Sixteen-Step Notes on a Minibinder for a Variovorax I78 Peptidase InhibitorThe target is a peptidase inhibitor of the I78 family from Variovorax; the sequence shown may be one domain of it.

Target sequence: MFIAGCQSQPEFRPLTSEAPPPPSFVTVPAEEACQATQARYALGRPLNPPLLEEMRTRTGSKSARTSAAGTPLPAPADPARLNVDLDPQGLVVAARCG

Starting binder, a minibinder of 88 residues: SNLEAMAAVDVSFIDDDNVDNMLKLFIMGLTEEFRRQGYSKSAKRRALDMMRRILDMFKKEKGLSDKEAKKYMKMAEKKIDAAEAAAQ

Folding the sequences together gives this model.
């Protein structure tokens, strides 16, 4: 059994010391950023508007849209937007942030 | 109910360039509920009444015009009529 006092300190470590400056990005809180893995429960299900709203909520997305599978994400990318891809039968085959 | 779940959807979150796709999803959902309720006269009335409520939401939240709303209303009527005919 490990004793907690033998572990590294709880303090935050710097992200990097030798990398180039981090890309300019805003750290989006989980509640405001799309987390596509939270939509996995919907794969294979027929999409309807209540399911899409549930997927948006669970992924933390601010907006949602649908498209045919294989359609490129619209530009410009939006990290808070959920994109739900459908097969020709209307079943969810993918969910992507952008 | 399934119809009330449709009415509870917050359409303000829908991407503006995706309104057509969303209205078609609503029409499909209402048509499916009509089928689930046995193609009854009252089920048809409820589905079409719900479509009118949904179109009013899109007029308010997404700027859908009266002309566009009439187009989607006719589309919903055609889908429900076709489902009714196919069940005979």
């Amino acid at each position: 059994m490990f004793i907690a006092g033998c572990q590294s300190q709880p303090e935050f470590r710097p992200l990097t010391s030798e990398a180039p400056p981090p890309p300019s990005f805003v750290t989006v809180p989980a509640e405001e950023a799309c987390q596509a893995t939270q939509a996995r429960y919907a794969l294979g299900r027929p999409l309807n508007p209540p399911l899409l709203e549930e997927m948006r909520t669970r992924t933390g997305s601010k907006s949602a849209r649908t498209s045919a599978a294989g359609t490129p994400l619209p530009a410009p990318a939006d990290p808070a937007r959920l994109n739900v891809d459908l097969d020709p039968q209307g079943l969810v085959v993918a969910a992507r942030c952008g | 109910s399934n119809l009330e779940a449709m009415a509870a959807v917050d359409v303000s979150f829908i991407d503006d360039d995706n309104v057509d796709n969303m209205l078609k999803l609503f029409i499909m959902g209402l048509t499916e509920e009509f089928r689930r309720q046995g193609y009854s006269k009252s089920a048809k009335r409820r589905a079409l009444d719900m479509m009118r409520r949904i179109l009013d939401m899109f007029k308010k939240e997404k700027g859908l015009s009266d002309k566009e709303a009439k187009k989607y209303m006719k589309m919903a009527e055609k889908k429900i009529d076709a489902a009714e005919a196919a069940a005979q």

Nothing here has been measured: the structures and the binding effects are model predictions, and experiments could turn out differently.

1. The first candidate carries Asn21→His, in the binder's helix 2. It is predicted to bind far more weakly, so the working design stays as it was. The Asn21 side chain hydrogen-bonds to the backbone of the target's Thr66. His21 still hydrogen-bonds to Thr66 and packs against it, but the bond to the backbone is gone. A likely reason is size: the bulkier ring may not fit where the compact amide did.

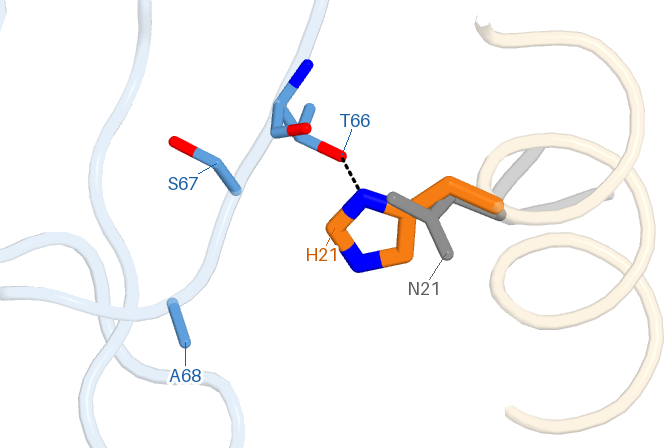
Close-up of Asn21→His with the target's Thr66, Ser67 and Ala68; the old side chain is gray, the new one orange and the target's residues blue. Each close-up shows one of several predicted models, with close polar atoms joined by dashes; the text follows the consensus of the predictions, so the two can differ.

2. This candidate makes two swaps in helix 2, Asn21→Ser and Phe26→Met. Computed binding goes down by a large margin, and neither swap is kept. In the working design Asn21 holds the backbone of the target's Thr66, while Phe26 packs on its Pro49. The variant's placement is too uncertain to read new contacts from. Serine is shorter than asparagine and may not reach Thr66 as well, but the loss belongs to the pair, and nothing here divides it.

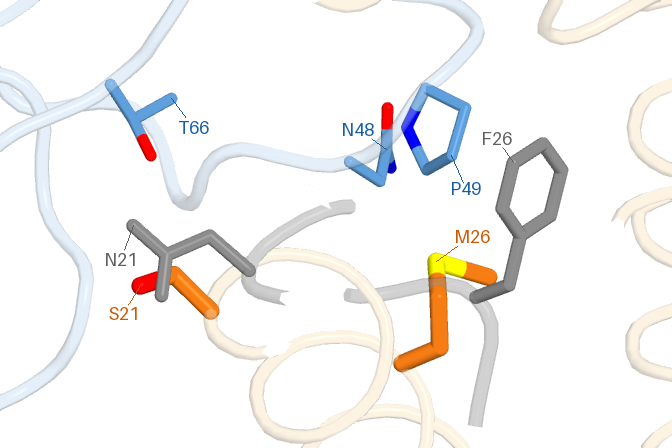
Close-up of Asn21→Ser and Phe26→Met with the target's Asn48, Pro49 and Thr66.

3. Here the swap is Val9→Arg, in the loop after the binder's helix 1. The result is a large predicted loss, and Val9 stays. Valine packs against the target's Pro49, Pro50 and Glu53. Arginine might have been expected to pair with Glu53, yet the model finds no dependable placement for the variant. The probable difficulty is that a long, charged side chain replaces a small nonpolar one beside two prolines.

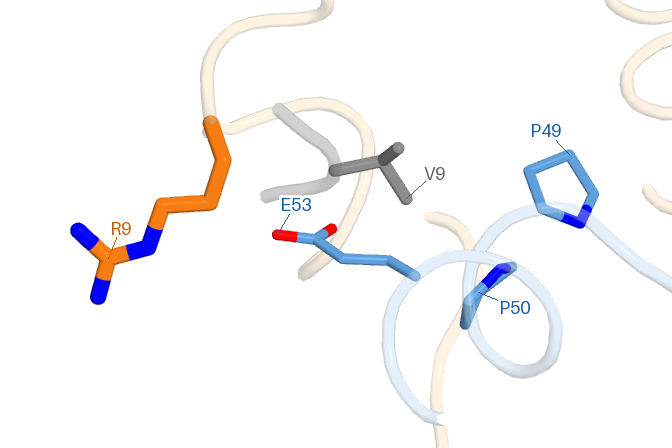
Close-up of Val9→Arg, the variant laid onto the earlier design's pose, with the target's Pro49, Pro50 and Glu53.

4. Asn18→His changes a residue in helix 2 of the binder. This candidate is predicted to bind far more weakly and is set aside. Asn18 packs on the target's Arg65, and its side chain hydrogen-bonds to the backbone of Thr66. His18 keeps both contacts and adds packing on Thr66. Elsewhere, Val9 loses its packing on Glu53, and the hydrogen bond from Asp10's backbone to Glu53 disappears. Those losses may contribute, but the contacts at position 18 itself don't account for so large a drop.

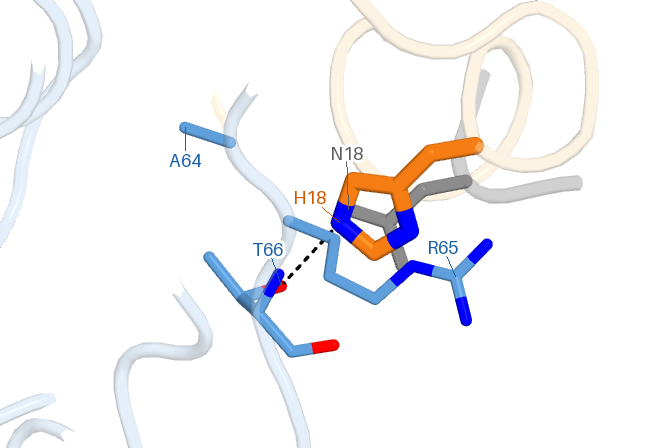
Close-up of Asn18→His with the target's Ala64, Arg65 and Thr66.

5. Two helix 2 swaps come together in this candidate: Asp17→Glu and Phe26→Ala. Computed binding falls sharply, and the working design is unchanged. Asp17 forms a salt bridge with the target's Arg65, and Phe26 packs on Pro49. Glutamate keeps the negative charge on a longer side chain, whereas alanine gives up nearly all of the phenylalanine's nonpolar surface. That lost surface is a plausible cause, but the new pose is unreliable and the two effects can't be separated.

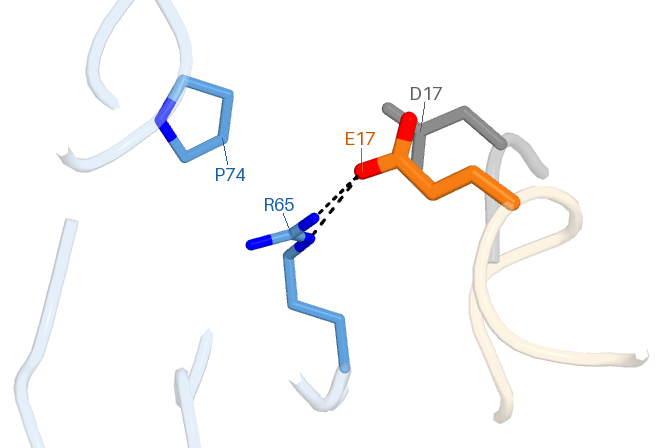
Close-up of Asp17→Glu with the target's Arg65 and Pro74.

6. Position 18 in helix 2 changes again, this time by Asn18→Trp. The model predicts much weaker binding, so asparagine remains. The residue being replaced packs on the target's Arg65 and hydrogen-bonds through its side chain to the backbone of Thr66. With tryptophan, no trustworthy pose emerges, so its own contacts are unknown. The simplest inference is one of size: tryptophan is far larger than asparagine, and this spot lies close against the target.

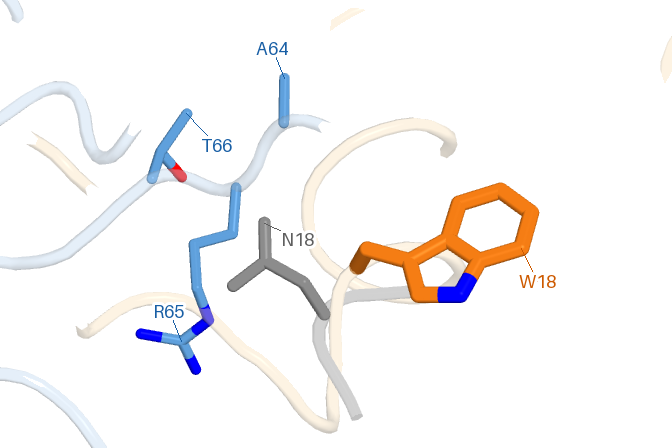
Close-up of Asn18→Trp, the variant laid onto the earlier design's pose, with the target's Ala64, Arg65 and Thr66.

7. Gly29→Ser sits further along helix 2. This candidate is predicted to bind more tightly, and the swap is carried forward into the working design. Gly29 makes no steady contact with the target. Ser29 comes within light touching distance of the target's Leu47, Asn48 and Pro49. Glycine has no side chain to offer, so the gain may come from the small polar group that serine adds at this edge, though contacts this slight are modest evidence.

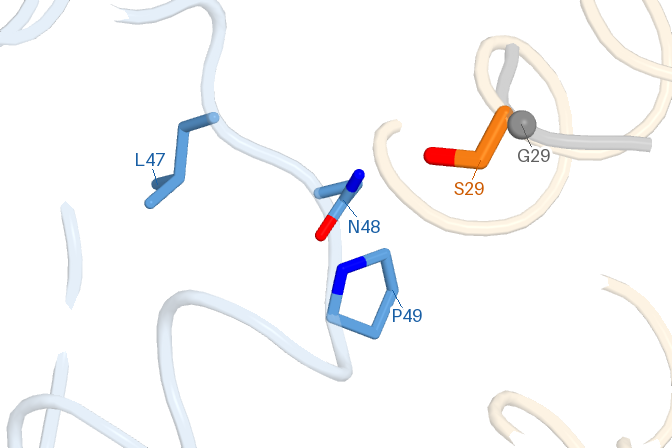
Close-up of Gly29→Ser with the target's Leu47, Asn48 and Pro49.

8. The next candidate pairs Asp15→Asn, in the loop before helix 2, with Phe26→Leu in that helix. It shows a large predicted loss, and the working design keeps both original residues. Asp15 does several jobs: its backbone hydrogen-bonds to the backbone of the target's Ala64, and its side chain packs on Arg65 and forms salt bridges with Arg65 and Arg81. Phe26 packs on Pro49. Asparagine is neutral and can't form those salt bridges, which probably matters, but the leucine swap may share the blame.

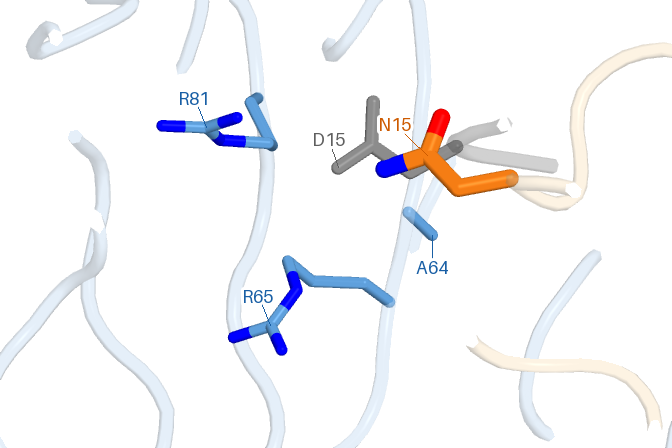
Close-up of Asp15→Asn with the target's Ala64, Arg65 and Arg81.

9. Met22→Ile replaces one nonpolar helix 2 residue with another. Computed binding goes up, and isoleucine joins the working design. Met22 packs on the target's Leu52; Ile22 touches Leu52 and Thr66 only lightly. Meanwhile Asp15, itself unchanged, gains packing on Arg81. The direct contacts thus look thinner, not richer, and don't explain the gain. One possibility is that isoleucine's more compact shape suits the site better.

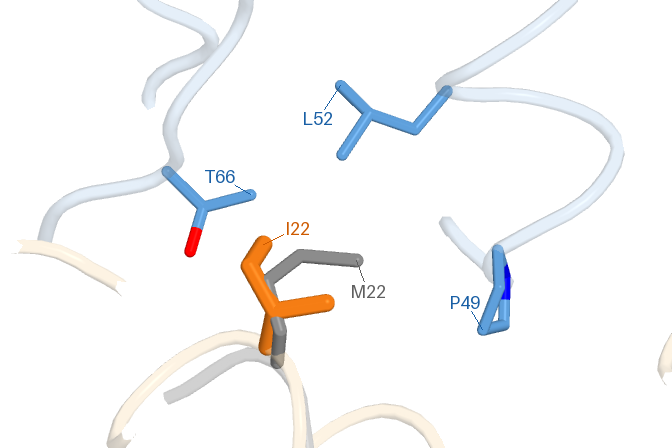
Close-up of Met22→Ile with the target's Pro49, Leu52 and Thr66.

10. Ile80→Leu lies in the binder's helix 4. The predicted binding is about the same, and the working design keeps Ile80. Neither residue makes a steady contact with the target. The two side chains are also alike in size and nonpolar character, so a neutral result is what one would expect from this swap.

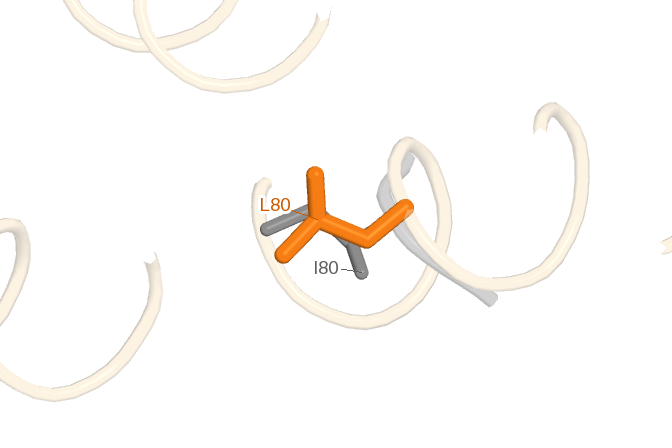
Close-up of Ile80→Leu, with no target residue close enough to be drawn.

11. Two serines enter together here, Ile14→Ser in the loop and Asn18→Ser in helix 2. The candidate is predicted to bind far more weakly, and neither change is retained. Ile14 only grazes the target's Ala64, while Asn18 packs on Arg65 and hydrogen-bonds to the backbone of Thr66. The variant's pose can't be trusted. Serine's shorter side chain may give up part of what Asn18 reaches, but the loss can't be assigned to either position.

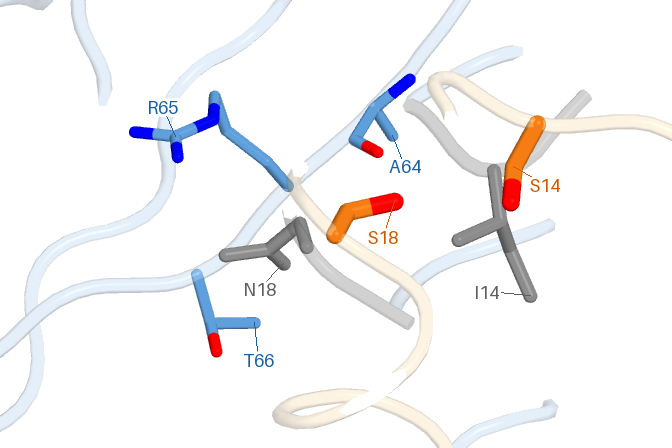
Close-up of Ile14→Ser and Asn18→Ser, the variant laid onto the earlier design's pose, with the target's Ala64, Arg65 and Thr66.

12. Glu68→Lys reverses a charge in helix 4. Computed binding hardly moves, and Glu68 stays in place. Before and after the swap, residue 68 has no steady contact with the target. Even a full change of charge seems to count for little at this distance from the interface.

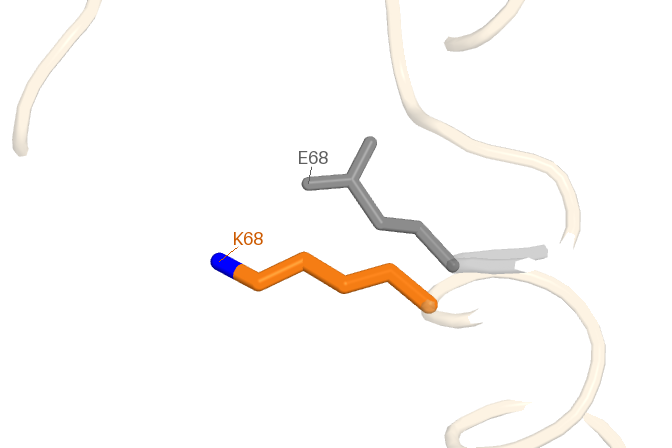
Close-up of Glu68→Lys, with no target residue close enough to be drawn.

13. Asp15→Asn returns, now as the only swap. It brings a large predicted loss, and the working design keeps its aspartate. Asp15 packs on the target's Arg65 and Arg81, forms salt bridges with both, and shares a backbone-to-backbone hydrogen bond with Ala64. No confident placement is found for the asparagine variant. Removing the negative charge that faces two arginines is the likeliest cause, and this time no second swap clouds the reading.

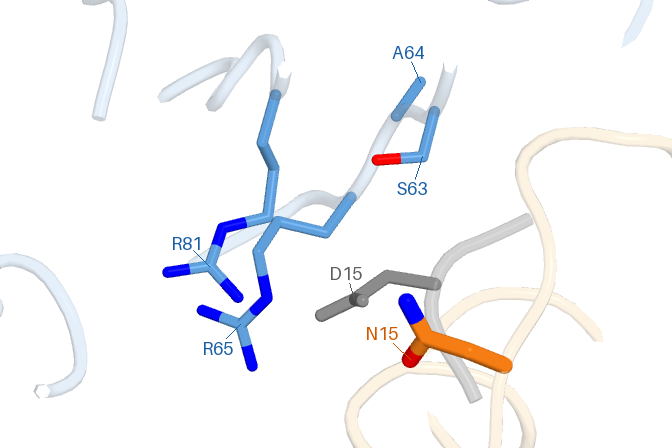
Close-up of Asp15→Asn, the variant laid onto the earlier design's pose, with the target's Ser63, Ala64, Arg65 and Arg81.

14. This candidate joins Phe13→Ala, in the loop, to Asn18→Asp, in helix 2. It is predicted to bind more tightly, and both swaps are carried forward. Phe13 packs on the target's Glu53, Arg56, Ser63 and Ala64; Ala13 keeps only Arg56, plus the backbone hydrogen bond with Ala64. Asp18 retains asparagine's contacts with Arg65 and the Thr66 backbone, and adds packing and a further hydrogen bond to Thr66. Asp10 gains a salt bridge with Arg56 but loses its backbone hydrogen bond to Glu53; Val9 loses packing on Pro50, and Asp17 its salt bridge with Arg65. The smaller alanine may leave Arg56 more open to Asp10, though the pair shares the credit.

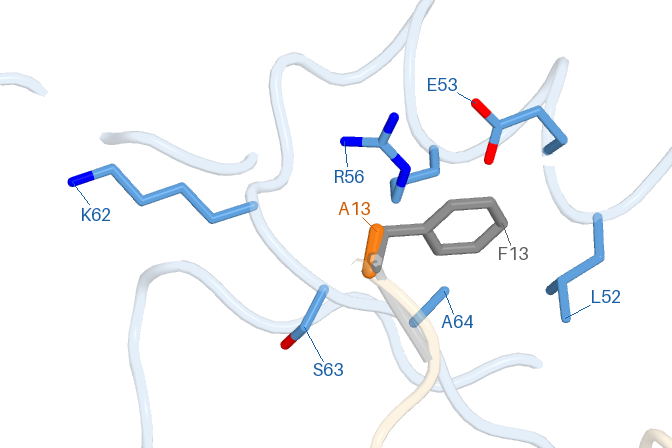
Close-up of Phe13→Ala with the target's Leu52, Glu53, Arg56, Lys62, Ser63 and Ala64.

15. Ala13→Phe and Ser29→Gly together restore two of the starting residues, one in the loop and one in helix 2. Computed binding drops steeply, so Ala13 and Ser29 remain. Phe13 regains its packing on the target's Glu53, Ser63 and Ala64, and the earlier contacts of Val9, Asp10 and Asp17 return as well. Against that, Asp10 loses its salt bridge with Arg56, Asp15 its packing on Arg65, Asp18 its packing on Thr66, and position 29 its light touch. Crowding by the large ring near Arg56 could be responsible, but the two reversals are not separated.

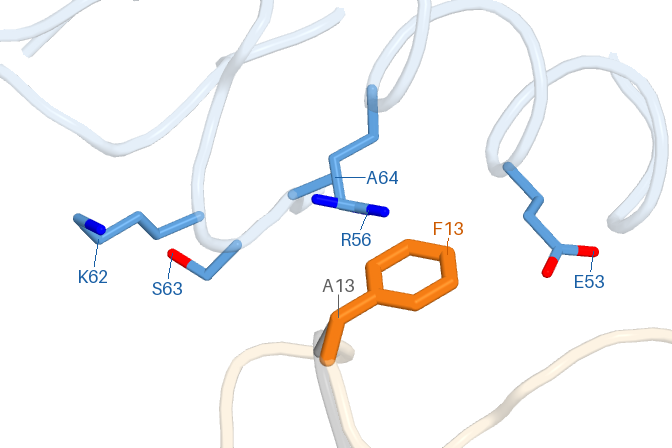
Close-up of Ala13→Phe with the target's Glu53, Arg56, Lys62, Ser63 and Ala64.

16. Asp18→Glu and Leu25→Glu both fall in helix 2. The outcome is a large predicted loss, and the working design stands. Asp18 packs on the target's Arg65 and Thr66 and hydrogen-bonds to Thr66, including its backbone; Leu25 packs on Leu47 and Pro49. The variant has no reliable pose. Placing a charge where leucine meets nonpolar residues is a likely fault, yet the longer acid at position 18 may also contribute.

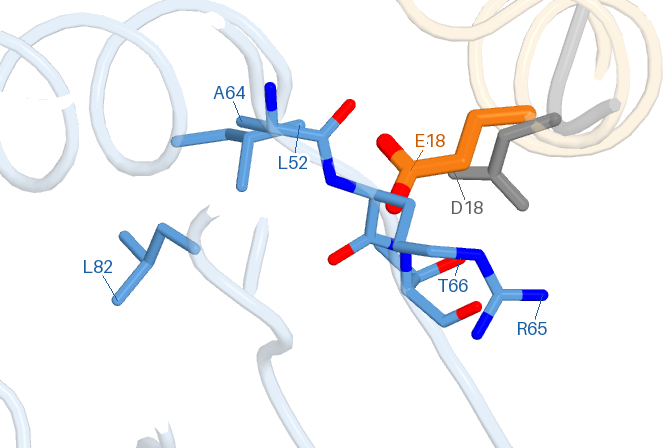
Close-up of Asp18→Glu, the variant laid onto the earlier design's pose, with the target's Leu52, Ala64, Arg65, Thr66 and Leu82.

The best design overall is the one carrying Phe13→Ala, Asn18→Asp, Met22→Ile and Gly29→Ser, and it is predicted to bind far more tightly than the start.

Final binder: SNLEAMAAVDVSAIDDDDVDNILKLFIMSLTEEFRRQGYSKSAKRRALDMMRRILDMFKKEKGLSDKEAKKYMKMAEKKIDAAEAAAQ

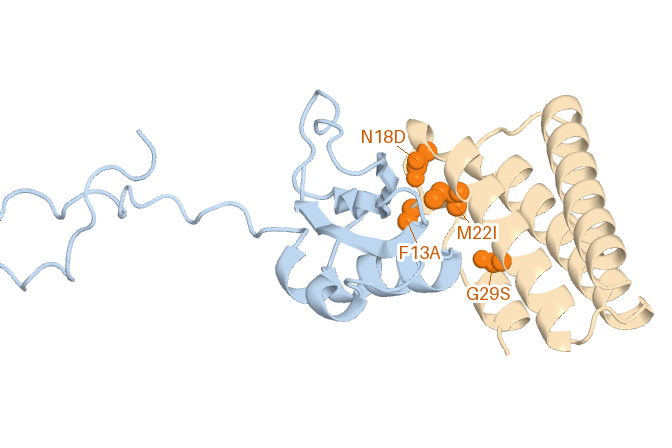
The whole final complex, with the target pale blue, the binder pale orange and the side chains that differ from the start shown as orange spheres.

What the predictions favor is a binder that meets two kinds of surface on this target. The first is the nonpolar patch around Leu47, Pro49, Pro50 and Leu52. Binder positions 5, 6, 9, 22, 25 and 26 face it and call for nonpolar side chains. Arginine at 9 is costly by itself, and isoleucine at 22 is preferred to methionine. Leu25 and Phe26 look worth keeping, but they were changed only alongside other residues, and Ala5 and Met6 were never varied.

The second is the polar, positively charged stretch of Arg56, Arg65, Thr66 and Arg81. Asp15 is the clearest requirement, since losing its charge alone is predicted to be very damaging. Asp10 pairs with Arg56 in the final model. Position 18 favors a compact side chain that can hydrogen-bond to Thr66: aspartate is in the best design, histidine and tryptophan fail as single swaps, and serine and glutamate fail only in company. Asn21 is best left alone, as histidine there is costly.

Alanine at 13 and serine at 29 also belong to the best design. Serine helps by itself, while the case for alanine rests on paired swaps. The things to avoid are bulky rings at 18, a neutral residue at 15 and charge within the nonpolar patch. Swaps at 68 and 80, far from the target, are predicted to change little.